# Designing a nanobody against a HicA family toxin

How can a binder cover exposed nonpolar groups while accommodating the charges around them? This site on a bacterial addiction module toxin of the HicA family poses that problem, with leucine, valine and proline lying among arginine, lysine and aspartate. All structures and outcomes described here come from computation, and none has been measured in the laboratory.

Target sequence: MSSKIPAFKYREIVKRLRKLGFVLYRQGKGSHEIWRHPDGRWTTVPNHGSKTISQRTMKSILDDIGMNGDDFRNI

Starting nanobody: EVQLVESGGGVVQPGGSLRLSCAASGFTDDDYTMYWYRQAAGIERELIASIFGDTIKRYVDSVKGRFTISRDNSENTMYLQMNSLRAEDTGLYYCARINLDDDDIIPEGDDYNFYWGQGTLVTVSS

Predicted structure:
């Protein structure tokens, strides 16, 4: 069964990405940031401040980093 | 003071085993990923394994099934069990953790800002 997609804001996402070993690689277009891991994975995270990231975007981030929503939420 | 200290390197025959240790001290935040890298003579350091917590483990293909990364948080120590060693595994082995005290890190390629240990030498030779 697929886990539920968490409803997170920018800060909650990047805090977890940093714990997993991702670092901010570069600013992208608009509010988008590219985050990279030393093992070659990468993802794009929009910085919408205090707004919750859409479930579609959150799922894309989870797919990019190879992690389900329950595991990511529990970081 | 942040410190990473590797140990357990040595000389071993092909097919043999070694267990490396990385003692970490001075970190206040235990919930971050730690890494093993290796460096053969004349080439850049390469990532070989990573661990977050005690369960989220990743390996490069060349070591998968032969090497096992693990962590003992009560001893603040990370391990690398190396089995079925080959001549191409020879090199200097480093443990590492990303330095999060530098707010300006924008890595280019593999230029990440890490805390590094001193390295422990593994020689696989007949």
């Amino acid at each position: 069964m697929s886990s539920k997609i968490p409803a997170f804001k920018y800060r909650e996402i990047v805090k977890r990405l940093r714990k997993l070993g991702f670092v901010l690689y570069r600013q992208g277009k608009g509010s988008h940031e590219i985050w990279r891991h030393p093992d070659g994975r990468w993802t794009t995270v929009p910085n919408h401040g205090s707004k919750t990231i859409s479930q579609r975007t959150m799922k894309s981030i989870l797919d990019d980093i190879g992690m389900n929503g329950d595991d990511f939420r529990n970081i | 003071e942040v410190q990473l200290v590797e140990s357990g390197g040595g000389v071993v025959q092909p097919g043999g085993s070694l267990r490396l240790s990385c003692a970490a001290s001075g970190f206040t935040d235990d919930d971050y990923t730690m890494y093993w890298y290796r460096q053969a003579a004349g080439i850049e350091r390469e990532l070989i394994a990573s661990i977050f917590g005690d369960t989220i483990k990743r390996y490069v293909d060349s070591v998968k099934g032969r090497f096992t990364i693990s962590r003992d948080n009560s001893e603040n120590t990370m391990y690398l069990q190396m089995n079925s060693l080959r001549a191409e595994d020879t090199g200097l082995y480093y443990c590492a953790r990303i330095n999060l005290d530098d707010d300006d890190i924008i890595p280019e390629g593999d230029d990440y800002n890490f805390y590094w240990g001193q390295g422990t030498l593994v020689t696989v030779s007949s």

Residues are numbered sequentially along each chain, not by an antibody scheme. Each mutant is made from and compared with the current lead, the best design so far, which at first is the starting nanobody.

## 1. I106Y

What happens when I106Y puts an aromatic ring in the binder's CDR3 loop?

Prediction: The modelled interface deteriorates sharply. I106 rests against target Y25, whereas the mutant cannot be placed reliably on the target. Tyrosines can stack, but this spot may lack room for another ring.

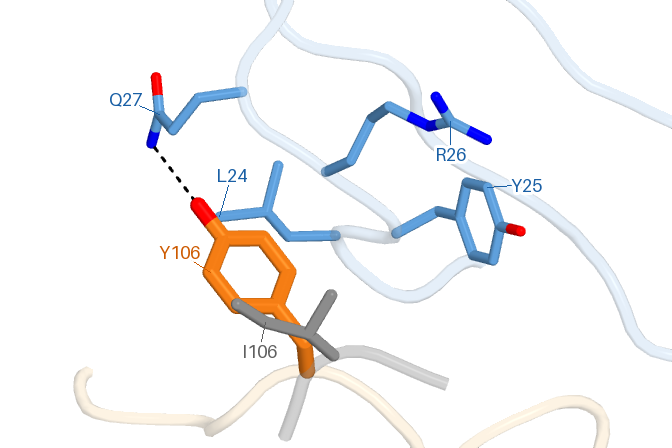
I106Y near target L24, Y25, R26 and Q27, with the old side chain gray, the new one orange and target residues blue. Here and below, any dashes link polar atoms that lie close in one sampled model; some don't hold up in repeat predictions, and the text doesn't count them.

## 2. I98L

How does the CDR3 edit I98L, which only moves a side-chain branch, fare?

Prediction: This mutant is a far poorer predicted binder. I98 fits against target G21, V23 and P38, and with leucine no dependable binding arrangement emerges. Both side chains are nonpolar and equal in size, so shape probably matters in these surroundings.

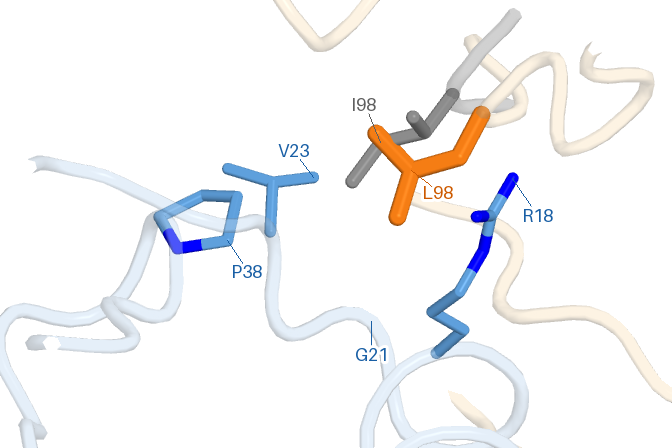
I98L laid onto the earlier design's pose, with target R18, G21, V23 and P38.

## 3. R58Q and I106Y

What follows from pairing R58Q in CDR2 with I106Y in CDR3?

Prediction: Predicted binding is greatly reduced, and the mutant's placement is uncertain. R58 forms a salt bridge with target D39 while lying against the like-charged target R41. Neutral glutamine would remove both attraction and repulsion. Since I106Y, beside target Y25, is already damaging alone, the effect of R58Q cannot be separated out.

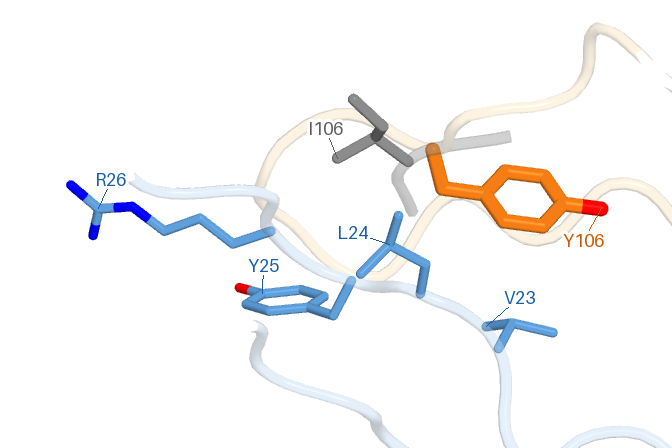
I106Y beside target V23, L24, Y25 and R26.

## 4. Y32D and T33E

What do the acidic edits Y32D and T33E do in CDR1?

Prediction: The modelled interaction gets much weaker. Y32 leans on target R18 and K19, while T33 hydrogen-bonds to the backbone of target K19 and L20. The mutant has no trustworthy pose. Acids might seem suited to this basic helix, but they probably cannot replace the ring's packing and threonine's close fit. Either edit could be responsible.

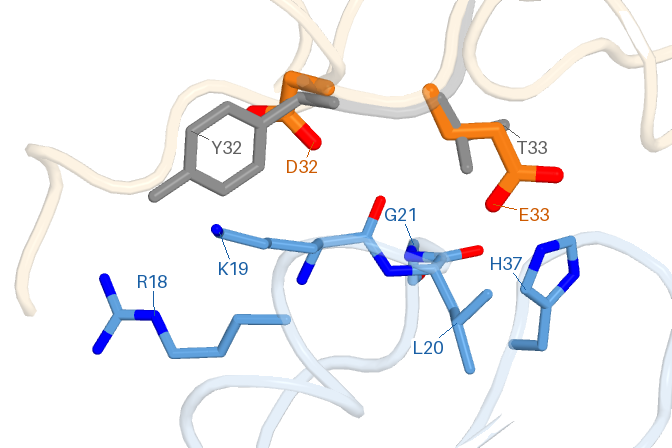
Y32D and T33E laid onto the earlier design's pose, with target R18, K19, L20, G21 and H37.

## 5. R58Y

How does the interface respond to R58Y in CDR2?

Prediction: The modelled interface deteriorates severely, leaving the binder's position unresolved. Tyrosine avoids placing a positive charge beside target R41, but cannot form arginine's salt bridge with target D39. That trade may be unfavorable.

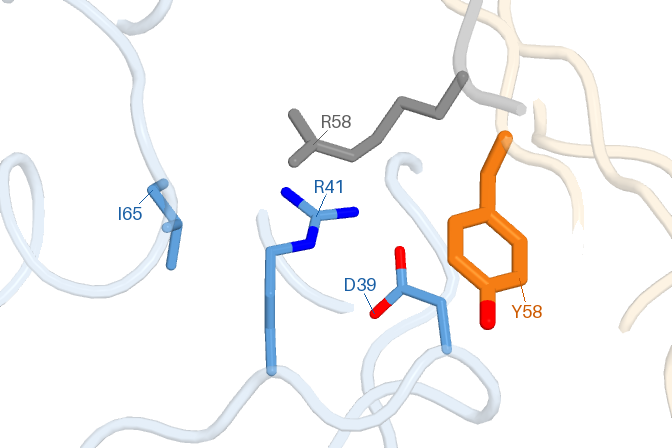
R58Y with target D39, R41 and I65.

## 6. R58W

What does R58W, a larger ring at the same position, bring?

Prediction: Predicted binding is reduced. W58 lies against target D39 without the salt bridge, and binder I106 loses its contact with target Y25. Tryptophan's broad surface may partly compensate for the missing charge pair, which could explain why it costs less than tyrosine.

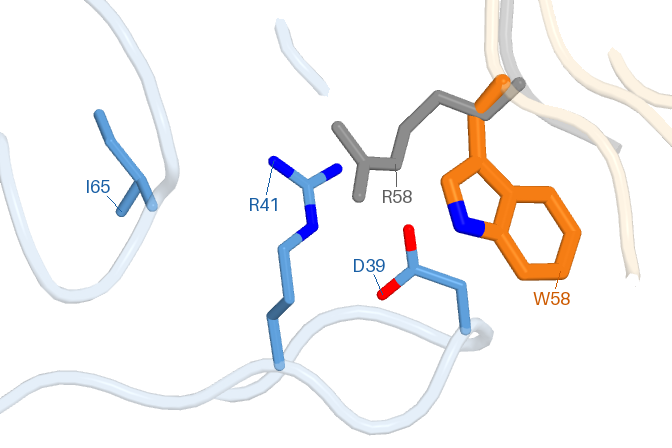
R58W with target D39, R41 and I65.

## 7. P107V

What is the effect of P107V in CDR3?

Prediction: The result is a much poorer predicted binder. P107 sits against target V23, and the mutant yields no reliable complex. Valine is also nonpolar, so the loss may reflect proline's ring shape or its restraint on the loop backbone.

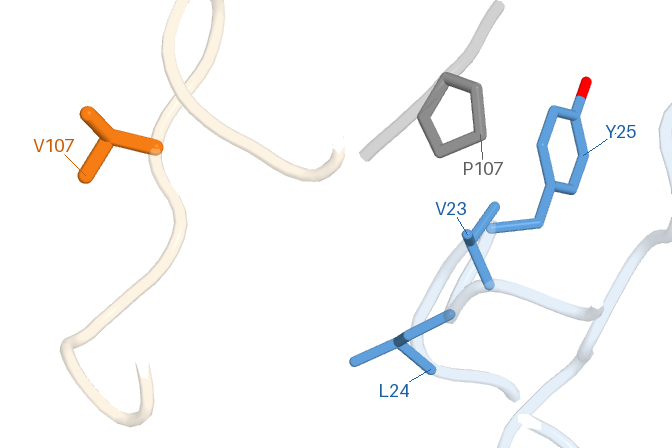
P107V laid onto the earlier design's pose, with target V23, L24 and Y25.

## 8. Y32H

How does Y32H, exchanging one CDR1 ring for another, turn out?

Prediction: Predicted binding is steeply reduced, with no clear docking position. Histidine is smaller and more polar than tyrosine, and may cover the hydrocarbon stems of target R18 and K19 less well. That reading also fits the mutant containing Y32D.

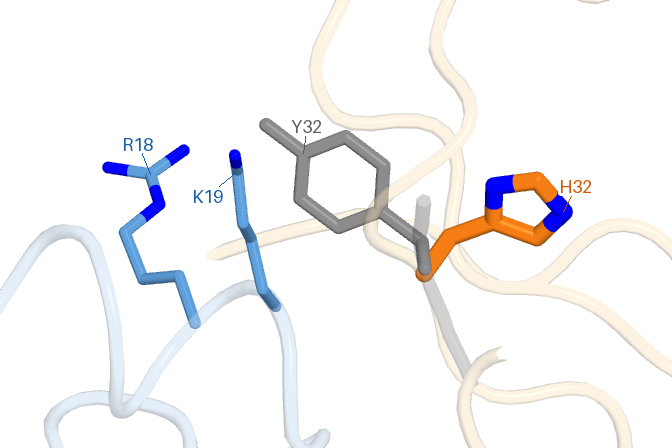
Y32H laid onto the earlier design's pose, with target R18 and K19.

## 9. Y112L

What happens when Y112L replaces a CDR3 ring with a branched chain?

Prediction: The modelled interaction becomes far weaker. Y112 covers target V23 and P38 and hydrogen-bonds to the backbone of target H37. The mutant cannot be positioned with confidence. Leucine lacks both the ring and the hydroxyl, so this mutant alone cannot tell which matters.

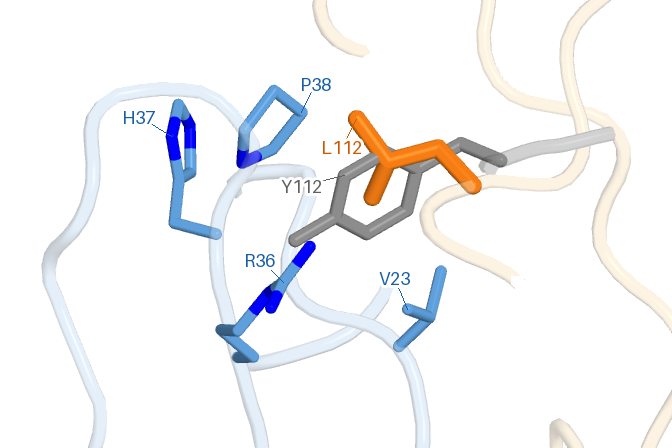
Y112L with target V23, R36, H37 and P38.

## 10. I98L and Y112F

How do the CDR3 edits I98L and Y112F behave together?

Prediction: The modelled interface improves greatly, and this mutant becomes the current lead, with both edits carried forward. L98 still touches target G21 and V23 but no longer P38. F112 gives up the hydrogen bond to the target backbone and lies against R36 and H37 as well as V23 and P38.

I98L alone is strongly unfavorable, so Y112F makes the difference when leucine is present. Whether L98 then helps is unknown, because Y112F is not tried alone. Together with Y112L, the result suggests that position 112 benefits from a flat ring and can spare the hydroxyl.

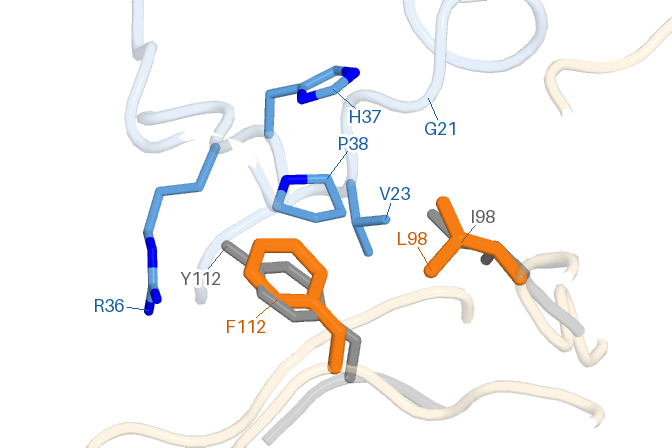
I98L and Y112F with target G21, V23, R36, H37 and P38.

## 11. D54E and I106V

What comes of lengthening a CDR2 acid with D54E while shortening a CDR3 side chain with I106V?

Prediction: Predicted binding is essentially unchanged, and neither edit is kept. Neither acid at position 54 makes lasting contact with the target. In the current lead, I106 touches target V23 and Y25, and its backbone hydrogen-bonds to that of target L24. Valine loses only the Y25 contact, which appears dispensable here.

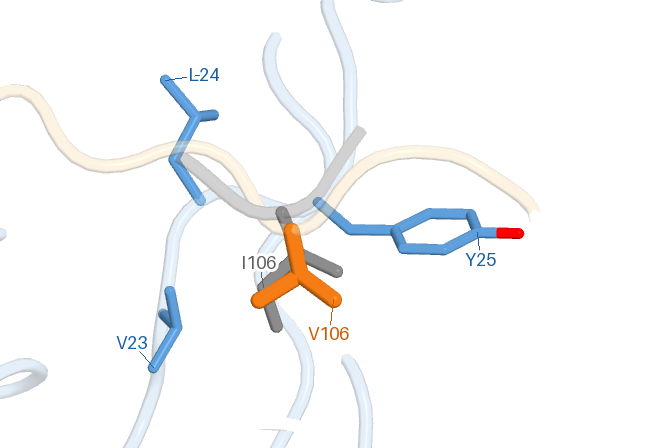
I106V with target V23, L24 and Y25.

## 12. D103E

What does the charge-preserving CDR3 edit D103E do?

Prediction: The modelled interface deteriorates drastically, and no convincing pose remains. D103 has no persistent contact with the target, so the contacts do not explain the result. An effect on loop shape is one possibility.

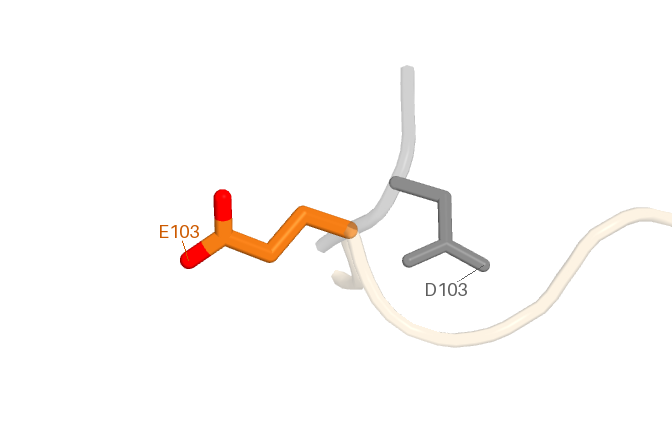
D103E laid onto the earlier design's pose, with no target residue close enough to draw.

## 13. N99D and I105T

How does a mutant carrying N99D and I105T in CDR3 compare with the current lead?

Prediction: It is a far poorer predicted binder, and it sits differently on the target. N99 has no stable target contact, while D99 only grazes target H32. I105 rests on target L24, a contact that the smaller, more polar threonine loses. Either the lost nonpolar packing or the added charge could underlie the shift.

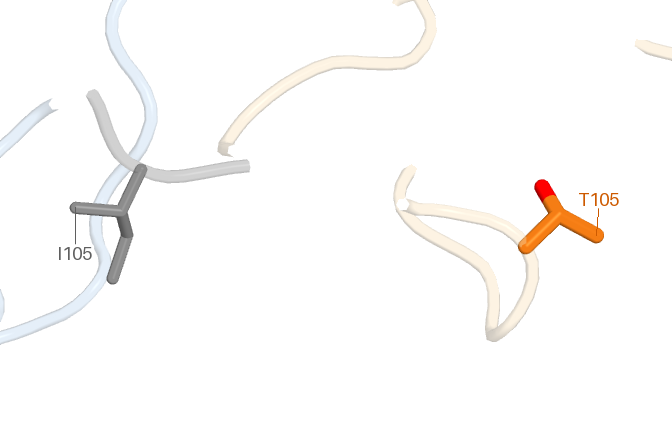
I105T with the old binder laid onto the new pose and no target residue close enough to draw.

## 14. F52Y

What results when F52Y adds a hydroxyl to a CDR2 ring?

Prediction: The modelled interaction gets stronger, and F52Y joins I98L and Y112F in the current lead. Both rings nestle against target K19, L20 and I75, so the contacts do not account for the gain. Tyrosine may preserve the packing while offering a more polar edge to water near the lysine.

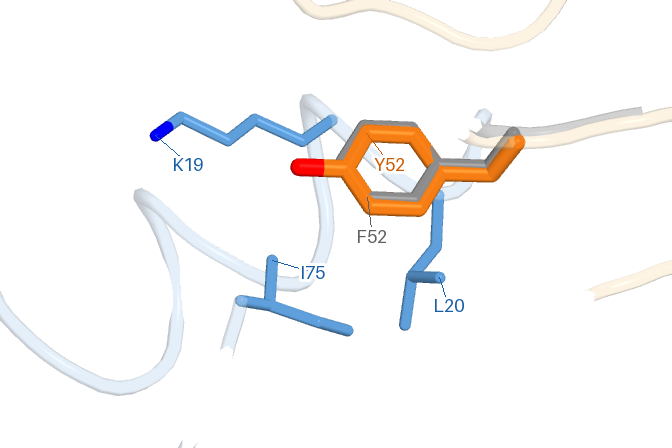
F52Y with target K19, L20 and I75.

## 15. I106V

How does I106V in CDR3 fare as a single edit?

Prediction: Predicted binding is about the same, so the current lead keeps isoleucine. Here I106 touches target V23, whereas V106 meets target L24 and Y25. Elsewhere, binder Y35 loses its hydrogen bond to target H37. Position 106 seems to accept either compact branched side chain, even as the contacts shift.

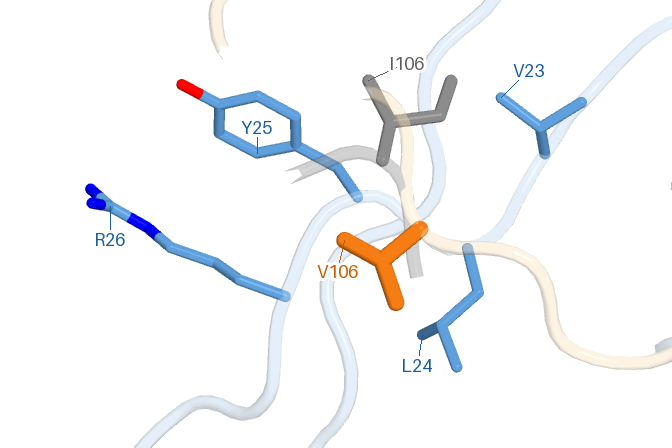
I106V with target V23, L24, Y25 and R26.

## 16. Y35E

What is the outcome when Y35E swaps a CDR1 ring for an acid?

Prediction: The modelled interaction gets much weaker, and the edit is dropped. Y35 presses against target H37 and P38 and hydrogen-bonds to H37, while the mutant has no well-defined pose. The previous mutant loses that bond without evident cost, so the missing ring or the new charge is the likelier cause.

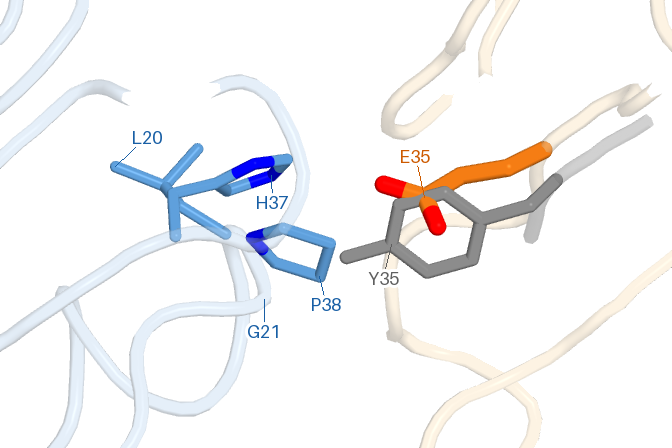
Y35E with target L20, G21, H37 and P38.

## What this target wants from a binder

The best design overall is mutant 14, which carries F52Y, I98L and Y112F. It is a far better predicted binder than the starting nanobody, and its interface is modelled with confidence.

Final sequence: EVQLVESGGGVVQPGGSLRLSCAASGFTDDDYTMYWYRQAAGIERELIASIYGDTIKRYVDSVKGRFTISRDNSENTMYLQMNSLRAEDTGLYYCARLNLDDDDIIPEGDDFNFYWGQGTLVTVSS

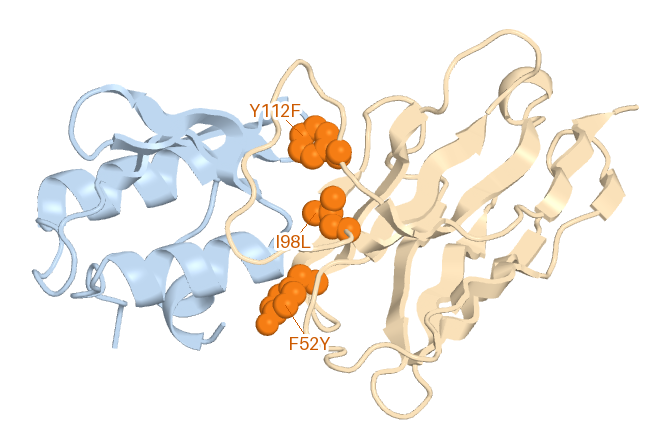
The whole final complex, with the target pale blue, the binder pale orange and the side chains that differ from the start as orange spheres.

The predictions favor aromatic side chains on two parts of the target. At the helix, binder Y32 covers target R18 and K19, and binder Y52 covers target K19, L20 and I75. Nearby, binder T33 hydrogen-bonds to the target backbone and binder D31 forms a salt bridge with target K19. Around target P38, the binder presents Y35, F112 and F114, with phenylalanine preferred at 112 when leucine occupies 98.

Along the target strand from V23 to Y25, the predictions favor compact nonpolar binder residues: isoleucine or valine at 106, proline at 107 and possibly isoleucine at 105. Arginine is the best residue tried at binder position 58, although its salt bridge to target D39 is absent from the final model, so that bond may not be the whole reason.

The predictions disfavor replacing the binder's rings at 32, 35 or 112 with smaller or acidic residues, and putting aromatic rings at 58 or 106. They also favor leaving binder D103 in place, even though it makes no steady contact with the target.